How does a small protein grip a surface that mixes exposed backbone, hydrophobic patches and charge? This site on the preprotein translocase subunit SecB, from Burkholderiaceae, offers a strand, a helical stretch where nonpolar side chains sit among glutamates, and a lysine-rich tail.

The target sequence is: MNNEALNKVLDHLHVQAVYPTRIAGEVAPWFDRRQTFDSFTRVNWMTSEVSAEEIQFSNPAGDQVLYLLKFLAKTRTSIVRSGDVSVPGDQEELNESDIVLALNVDFAVEYAVIGCKPEELNPEGMAEFATHNMPYHLWPYYRQTVQDLALRMQVPIPTIPSFRVNESHQPKKK

The starting 64-residue minibinder is: HQIVDLDGLSDAEFDELKRRVAKYDINVIFFPFGKDVVLYASVYGDDDDVEIVKRLADEVLAES

Predicted structure:
């Protein structure tokens, strides 16, 4: 992690809102909500894009400009029955026939840009922020959203691990 | 990660670049700060992933 570059953007970015923009999910057609089962939860997330908006408004102080950044974060949560087999490692392919619930939830994480314009933000610092700080702000909302959806879909509420900054990685698909 | 400068792409060119990059399994974040403003991508893959993104950006620019 490049702390020097990160420090160039930190004081400029102030979280304003976290909210889902897309919710998609399915429960396996073979799932029986009345049966107990051993399970584990697989979580994958990534930031796909960070866009900037300029909002102009008029008020008693005159015309004002608000600069916003919107991070588009994609998450995928799978509740997987484990049975008697070992839990796959975080990078191993899942057996699709064991997936009880698959949830894809996209989030917007919005920041106000204070003290500079978005184009003045250090690119290396933004890359560090997008992978380390933004997920930290996202995680409580992500956890609650996924747990609420699982409850509504009659699937046992998953245990979502705490976010760890030093272990945050965007998934690689090669 | 590596920063790939995408300054100079129009909104349409940027949309096409995203579409083409999506066909590859590359861990990338795009920072579209608007037309004629600093535009870049953070590529978290190896040098091959970075070269793919650069090549696609060059192709999109050349075709416009």
């Amino acid at each position: 992690m490049n702390n020097e570059a990160l420090n160039k953007v930190l004081d400029h970015l102030h979280v304003q809102a976290v909210y889902p923009t897309r919710i998609a999910g399915e429960v396996a057609p073979w799932f029986d909500r009345r049966q107990t089962f051993d399970s584990f939860t697989r979580v994958n997330w990534m930031t796909s894009e960070v866009s900037a908006e300029e909002i102009q408004f008029s008020n008693p102080a005159g015309d004002q400009v608000l600069y916003l950044l919107k991070f588009l974060a994609k998450t995928r949560t799978s509740i997987v029955r484990s049975g008697d087999v070992s839990v796959p490692g975080d990078q191993e392919e899942l057996n699709e026939s064991d997936i009880v619930l698959a949830l894809n939830v996209d989030f917007a994480v919005e920041y106000a840009v204070i003290g500079c314009k978005p184009e003045e933000l250090n690119p290396e610092g933004m890359a560090e922020f997008a992978t380390h700080n933004m997920p930290y702000h996202l995680w409580p909302y992500y956890r609650q959203t996924v747990q609420d959806l699982a409850l509504r879909m009659q699937v046992p509420i998953p245990t979502i691990p705490s976010f760890r900054v030093n272990e945050s990685h965007q998934p690689k698909k090669k | 990660h590596q920063i790939v400068d995408l300054d100079g792409l129009s909104d349409a060119e940027f949309d096409e670049l995203k579409r083409r990059v999506a066909k590859y399994d590359i861990n990338v974040i795009f920072f579209p700060f608007g037309k004629d403003v600093v535009l870049y991508a953070s590529v978290y893959g190896d040098d091959d992933d970075v070269e793919i993104v650069k090549r696609l950006a060059d192709e999109v620019l050349a075709e416009s």

All structures and binding changes here are computed by a model that assesses predicted interfaces; none is measured. Each mutant carries a substitution in the incumbent, the best binder so far, and is compared with it.

## Mutant 1

Q: Would Y44->F make the binder hold the target any differently from the starting design?

A: Yes, more weakly, the model predicts. Y44, in a binder loop, hydrogen-bonds to the backbone of target A127, whereas the mutant cannot be placed reliably. Phenylalanine keeps the ring but lacks the hydroxyl, which suggests that this bond matters.

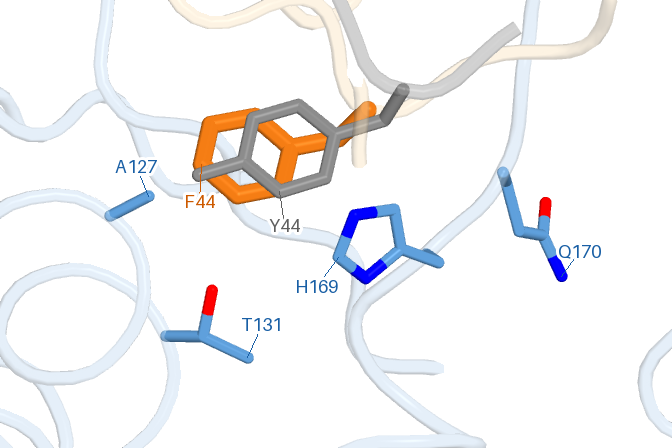
Y44->F is shown with the old side chain gray, the new one orange, and target A127, T131, H169 and Q170 blue. Here and below, any dashes link polar atoms that lie close in one sampled model; the text follows the consensus of the predictions, so the two can differ.

## Mutant 2

Q: Does N27->D leave predicted binding better or worse?

A: Neither; predicted binding is about equal. Binder loop residue N27 only grazes target Q170, while aspartate rests against target H169 and hydrogen-bonds to it. Binder F33 and V37 lose contact with target A52 and E119, respectively, perhaps offsetting that gain. The starting design stays.

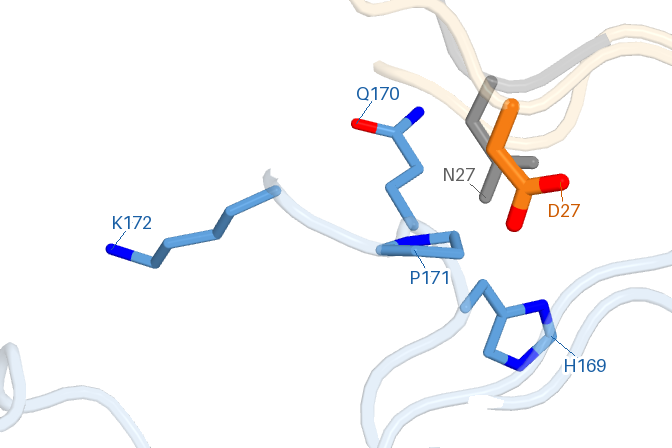
N27->D appears beside target H169, Q170, P171 and K172.

## Mutant 3

Q: Is the I3->W mutant predicted to bind less well than the incumbent?

A: Yes, it is predicted to bind less well. I3, on the binder's first strand, lies against P123 and E124 of a target helix. Tryptophan yields no dependable complex, possibly because its broad ring fits that spot poorly.

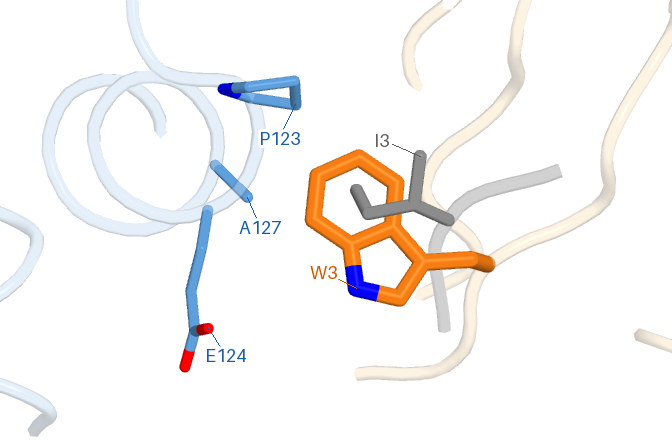
I3->W is drawn with target P123, E124 and A127.

## Mutant 4

Q: Is weaker binding expected from I3->K?

A: Yes, weaker binding is predicted. Lysine could in principle pair with target E124, but the model settles on no trustworthy arrangement. Isoleucine's branched, nonpolar shape seems to suit this helix better than a flexible charged chain.

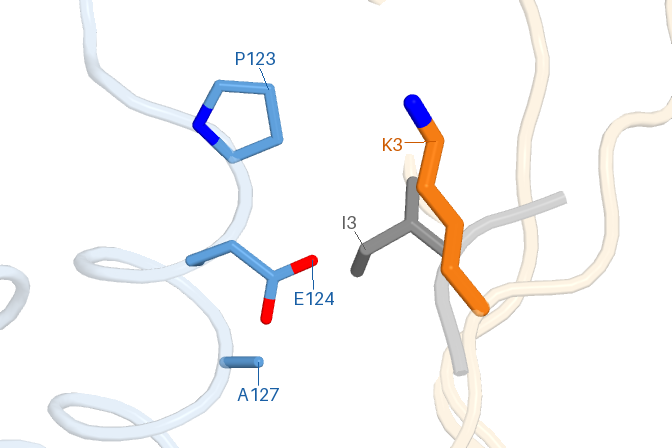
I3->K is shown near target P123, E124 and A127.

## Mutant 5

Q: Does F33->L strengthen the binder's modelled hold?

A: Yes, it strengthens predicted binding, and this mutant becomes the incumbent. In this binder loop, phenylalanine touches target A52, L69, P118 and E119; leucine keeps P118 and trades the others for target V50 and S51. Binder V37 also loses target E119. The smaller side chain may settle more easily beside the target strand.

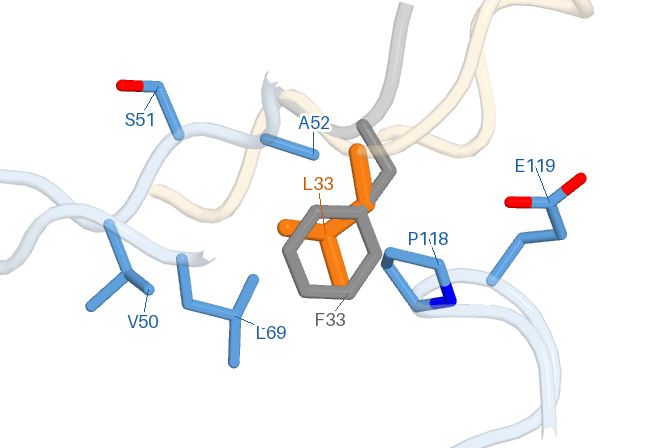
F33->L appears among target V50, S51, A52, L69, P118 and E119.

## Mutant 6

Q: Which label fits F30->N: beneficial, detrimental or neutral?

A: Detrimental, and strongly so in the prediction. F30, on the binder's second strand, pairs backbone to backbone with target S48 and V50; asparagine keeps no consistent contact. Binder K18 loses its salt bridge to target E49, although binder K18 and N27 find new backbone partners. The ring may help hold the binder's strand in shape.

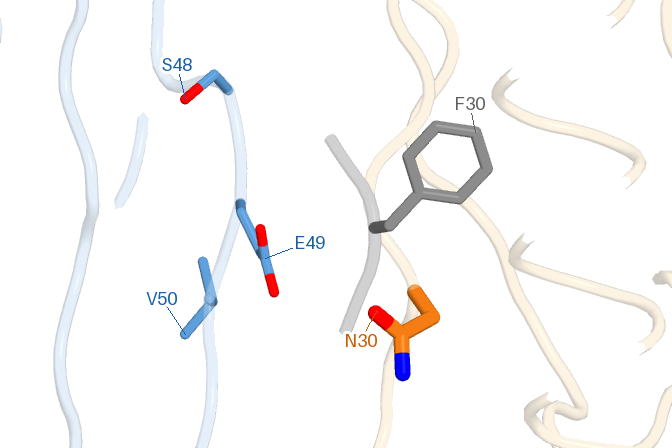
F30->N is drawn beside target S48, E49 and V50.

## Mutant 7

Q: Would F30->V change how the binder binds?

A: Yes, it is expected to bind far more weakly. The pairing with target S48 and V50 gives way to an uncertain placement. Valine generally favors strands, so strand preference alone appears insufficient here.

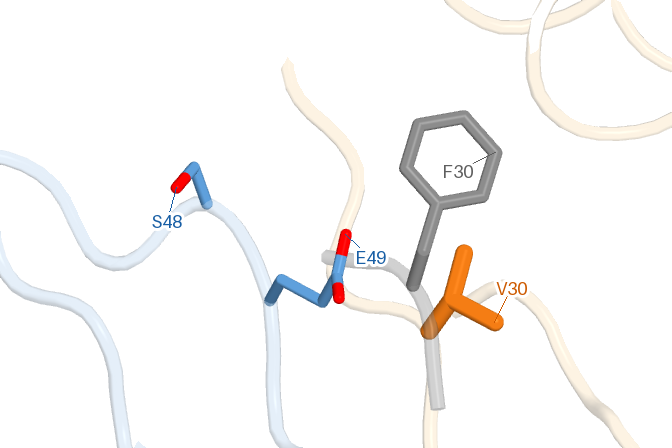
F30->V is laid onto the earlier design's pose, beside target S48 and E49.

## Mutant 8

Q: Is computed binding better or worse with F30->G?

A: Much worse, as modelled. Glycine only brushes target V50 instead of pairing with the strand, and the salt bridge from binder K18 to target E49 disappears. A new hydrogen bond from binder Y44 to target T131 does not compensate. Removing the ring plausibly loosens the binder's strand.

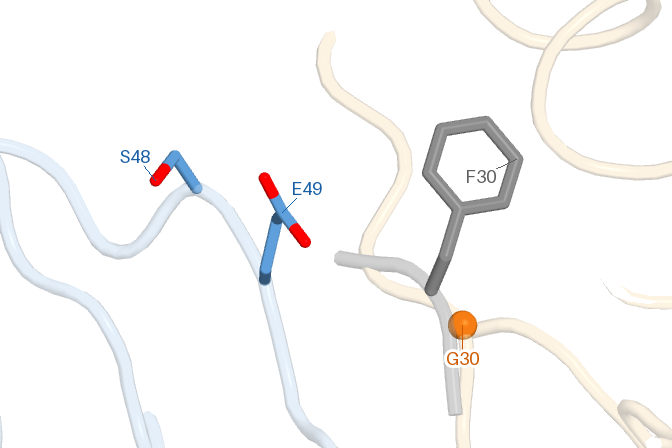
F30->G appears with target S48 and E49.

## Mutant 9

Q: Is the I29->H mutant expected to bind less well than the incumbent?

A: Yes, far less well by prediction. I29, on the binder's second strand, sits against target T47 and E49. With histidine no reliable complex emerges, suggesting that a polar ring cannot replace this aliphatic packing.

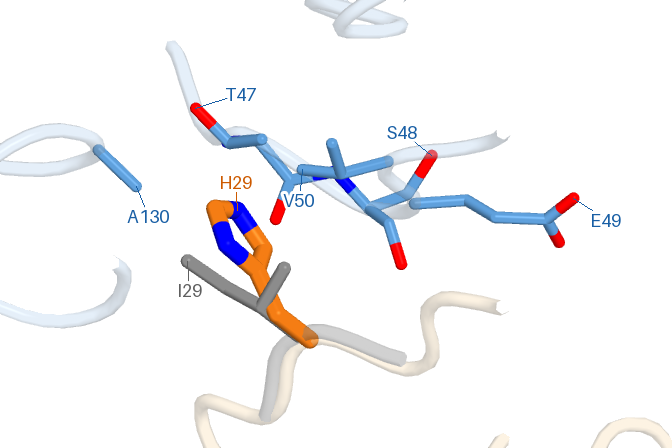
I29->H is overlaid on the earlier design's pose, near target T47, E49 and A130.

## Mutant 10

Q: Is weaker binding expected from V37->T?

A: No; better binding is predicted, and T37 joins L33 in the incumbent. Neither side chain touches the target consistently from this loop, so direct contacts do not explain the gain. Elsewhere, binder D25 now meets target K173 and hydrogen-bonds to its backbone, while binder P32 loses target V50 and S51.

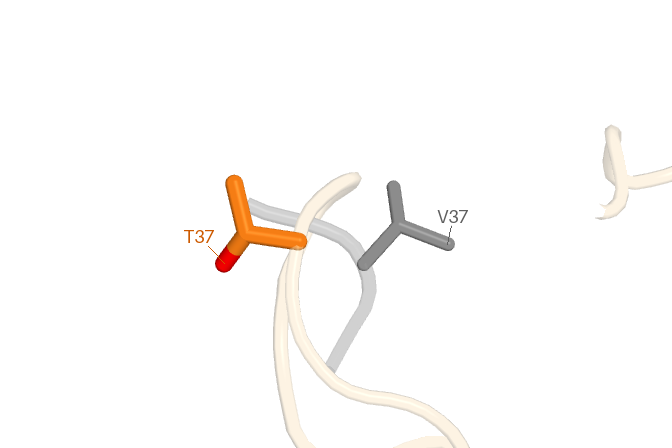
V37->T is shown with the old binder laid onto the new pose and no target residue close enough to draw.

## Mutant 11

Q: Does N27->Y tighten the binder's predicted grip?

A: No, computed binding stays roughly where it was, and N27 is kept. Asparagine touches and hydrogen-bonds to target Q170; tyrosine instead leans on target M46 and bonds to the backbone of target T47. The exchange appears even.

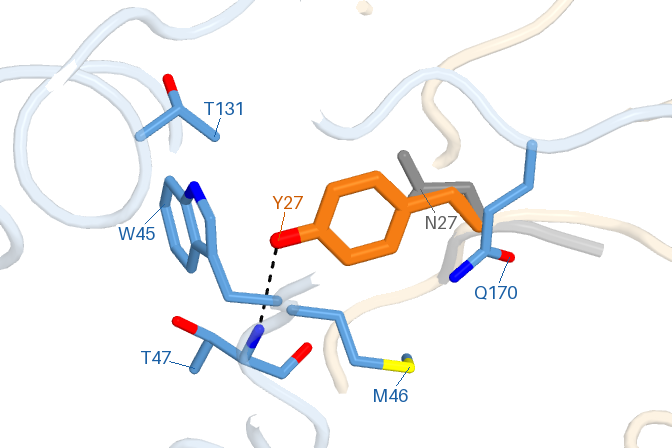
N27->Y is drawn among target W45, M46, T47, T131 and Q170.

## Mutant 12

Q: Is F30->S beneficial, detrimental or neutral?

A: Detrimental, by a wide predicted margin. The incumbent's F30 pairs with the backbone of target S48 and V50, but the serine mutant has no convincing placement. A small polar group probably cannot supply the ring's structural support.

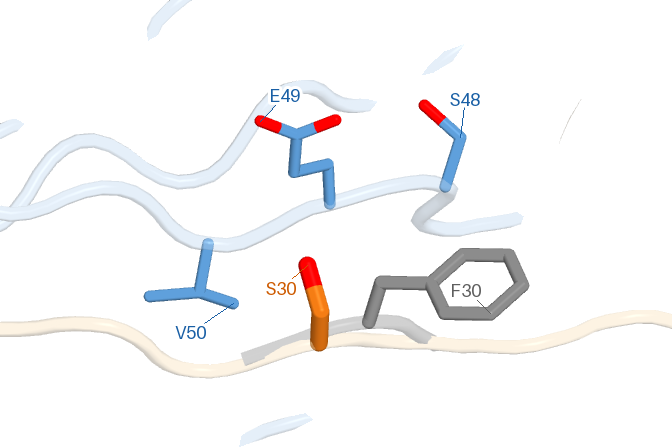
F30->S is laid onto the earlier design's pose, beside target S48, E49 and V50.

## Mutant 13

Q: Would D25->Y make any difference to binding?

A: Yes, modelled binding is far weaker. D25, in a binder loop, contacts target K172 and K173 and hydrogen-bonds to the latter's backbone. Tyrosine leaves the complex uncertain. A small, negative side chain plausibly suits this positive tail better than a bulky, neutral one.

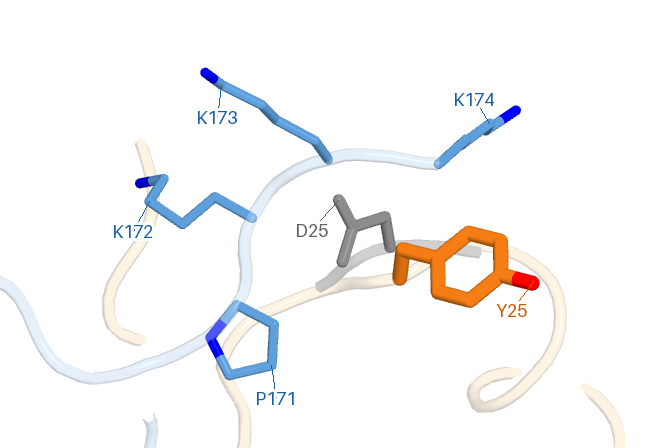
D25->Y is overlaid on the earlier design's pose, near target P171, K172, K173 and K174.

## Mutant 14

Q: Does V38->G leave computed binding better or worse?

A: Far better, the model predicts, and G38 is carried forward with L33 and T37. Valine in this binder loop presses against target E119, which glycine hardly reaches. Binder H1 gains a hydrogen bond to target E124, and binder F31 and P32 gain packing against target A130 and V50, respectively. Meanwhile, binder I29 loses target E49, and binder F30 loses its backbone pairing. Removing a nonpolar group beside a charge, or freeing the loop, may let the binder reseat itself.

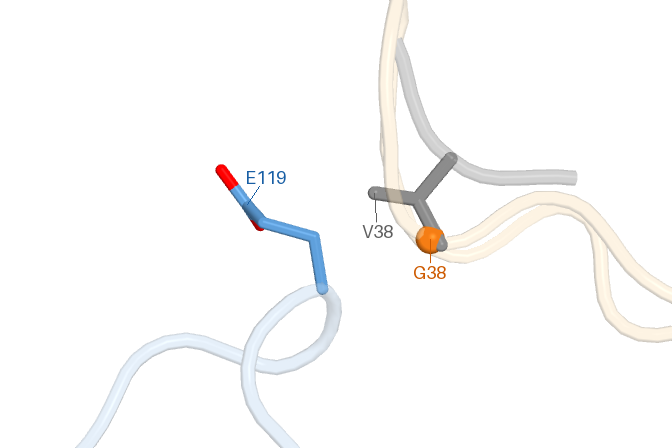
V38->G appears next to target E119.

## Mutant 15

Q: Is the F31->G mutant predicted to bind less well than the incumbent?

A: Yes, much less well in the computation. From the binder's second strand, F31 spans V50 on the target strand and M126 and A130 on the target helix. Glycine gives no credible complex, probably because that hydrophobic bridge is gone.

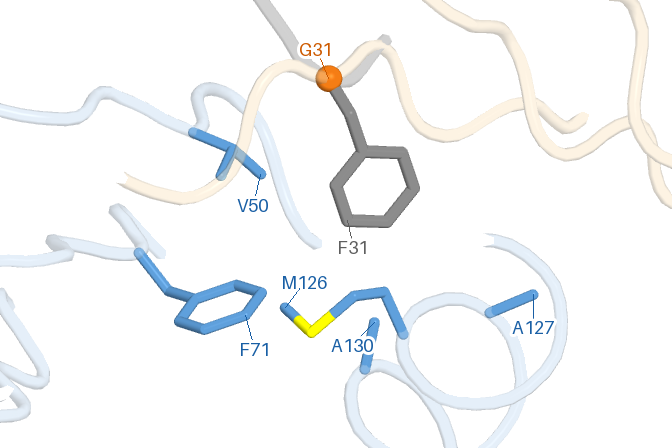
F31->G is laid onto the earlier design's pose, among target V50, F71, M126 and A130.

## Mutant 16

Q: Is weaker binding expected from F30->L?

A: Yes, far weaker binding is predicted, with no secure placement. Binder F30 now only skims target V50, so its contacts do not explain the loss. Since leucine fares as poorly as asparagine, valine, glycine and serine in broad terms, the ring may support the binder's own fold.

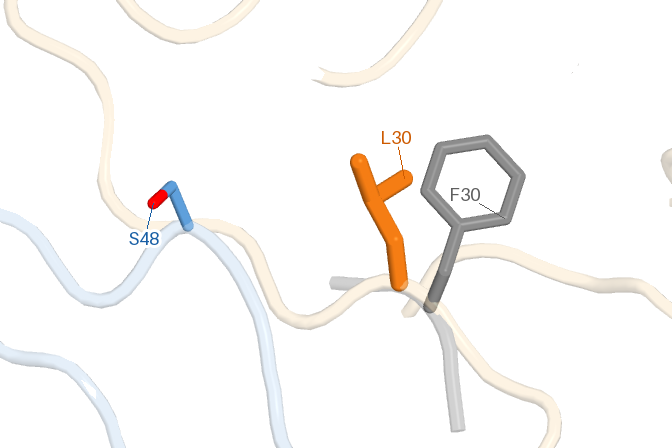
F30->L is overlaid on the earlier design's pose, beside target S48.

## Mutant 17

Q: Does I29->Q strengthen the binder's modelled hold?

A: No, predicted binding gets much weaker. Isoleucine rests on target T47, while the glutamine mutant cannot be positioned with confidence. Together with histidine, this points to a need for nonpolar packing, even against a polar neighbor.

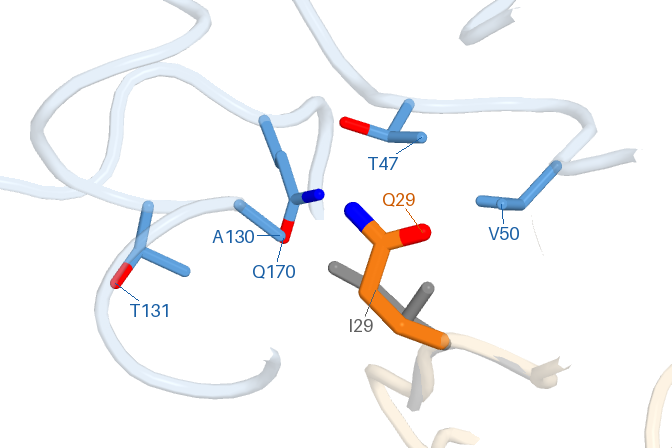
I29->Q is laid onto the earlier design's pose, near target T47, V50, A130 and T131.

## Mutant 18

Q: Which label fits H1->M: beneficial, detrimental or neutral?

A: Detrimental, with a large computed loss. The binder's terminal histidine hydrogen-bonds to target E124 and lies against target A127 and E128. Methionine leaves the binding arrangement in doubt, perhaps because its side chain cannot donate a hydrogen bond.

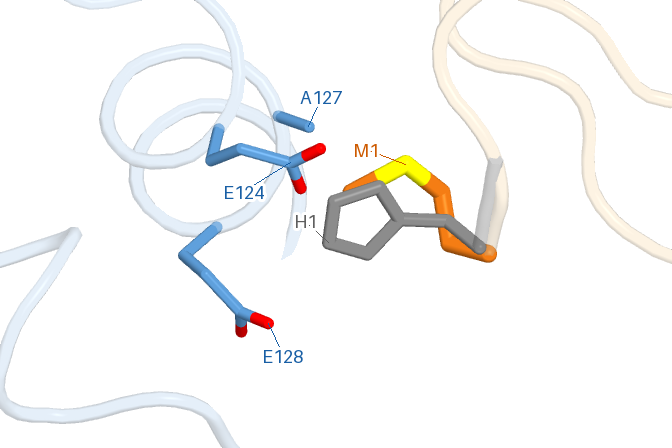
H1->M is overlaid on the earlier design's pose, beside target E124, A127 and E128.

## Mutant 19

Q: Would I3->V leave the binder binding any differently?

A: Yes, far more weakly, according to the model. Valine, one carbon smaller, keeps target P123 but loses target E124. Binder F31 and P32 also lose target A130 and V50, respectively. Taken with tryptophan and lysine, this suggests that the position needs a closely matched nonpolar shape.

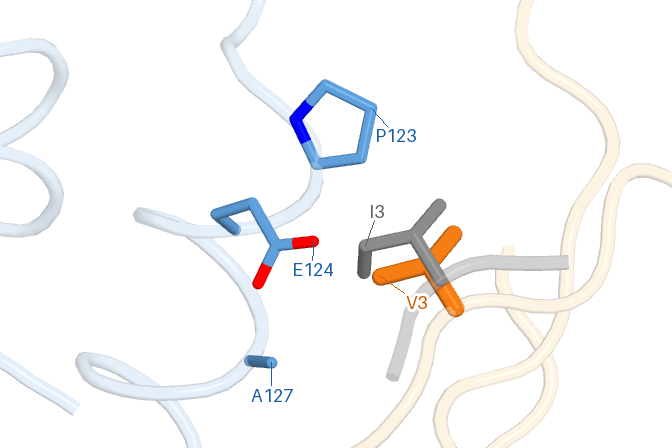
I3->V is drawn with target P123, E124 and A127.

## What the predictions favor

The best design overall carries F33->L/V37->T/V38->G. Its interface is modelled with confidence, and it is predicted to bind far better than the start.

Its sequence is: HQIVDLDGLSDAEFDELKRRVAKYDINVIFFPLGKDTGLYASVYGDDDDVEIVKRLADEVLAES

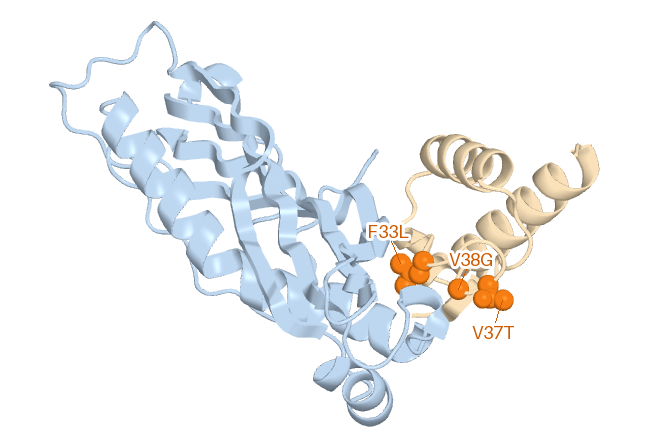
The final complex shows the target in pale blue and the binder in pale orange, with orange spheres marking F33->L/V37->T/V38->G.

The predictions favor a nonpolar center: binder F31 bridging target V50, M126 and A130, binder I29 against target T47, and binder I3 fitted to target P123 and E124. Around it they favor hydrogen-bond donors, binder H1 for target E124 and binder Y44 for the backbone of target A127. Binder K18 forms a salt bridge with target E49, though no substitution tests it.

In the binder's loops, the preferences are leucine at 33, threonine at 37 and especially glycine at 38, while position 27 tolerates aspartate or tyrosine. Binder F30 and D25 are worth keeping, although neither is a prominent contact in the final complex. The predictions argue against polar residues at 29, resizing or charging position 3, removing the rings at 30 or 31, putting a bulky neutral residue at 25, and giving up the donors at 1 and 44.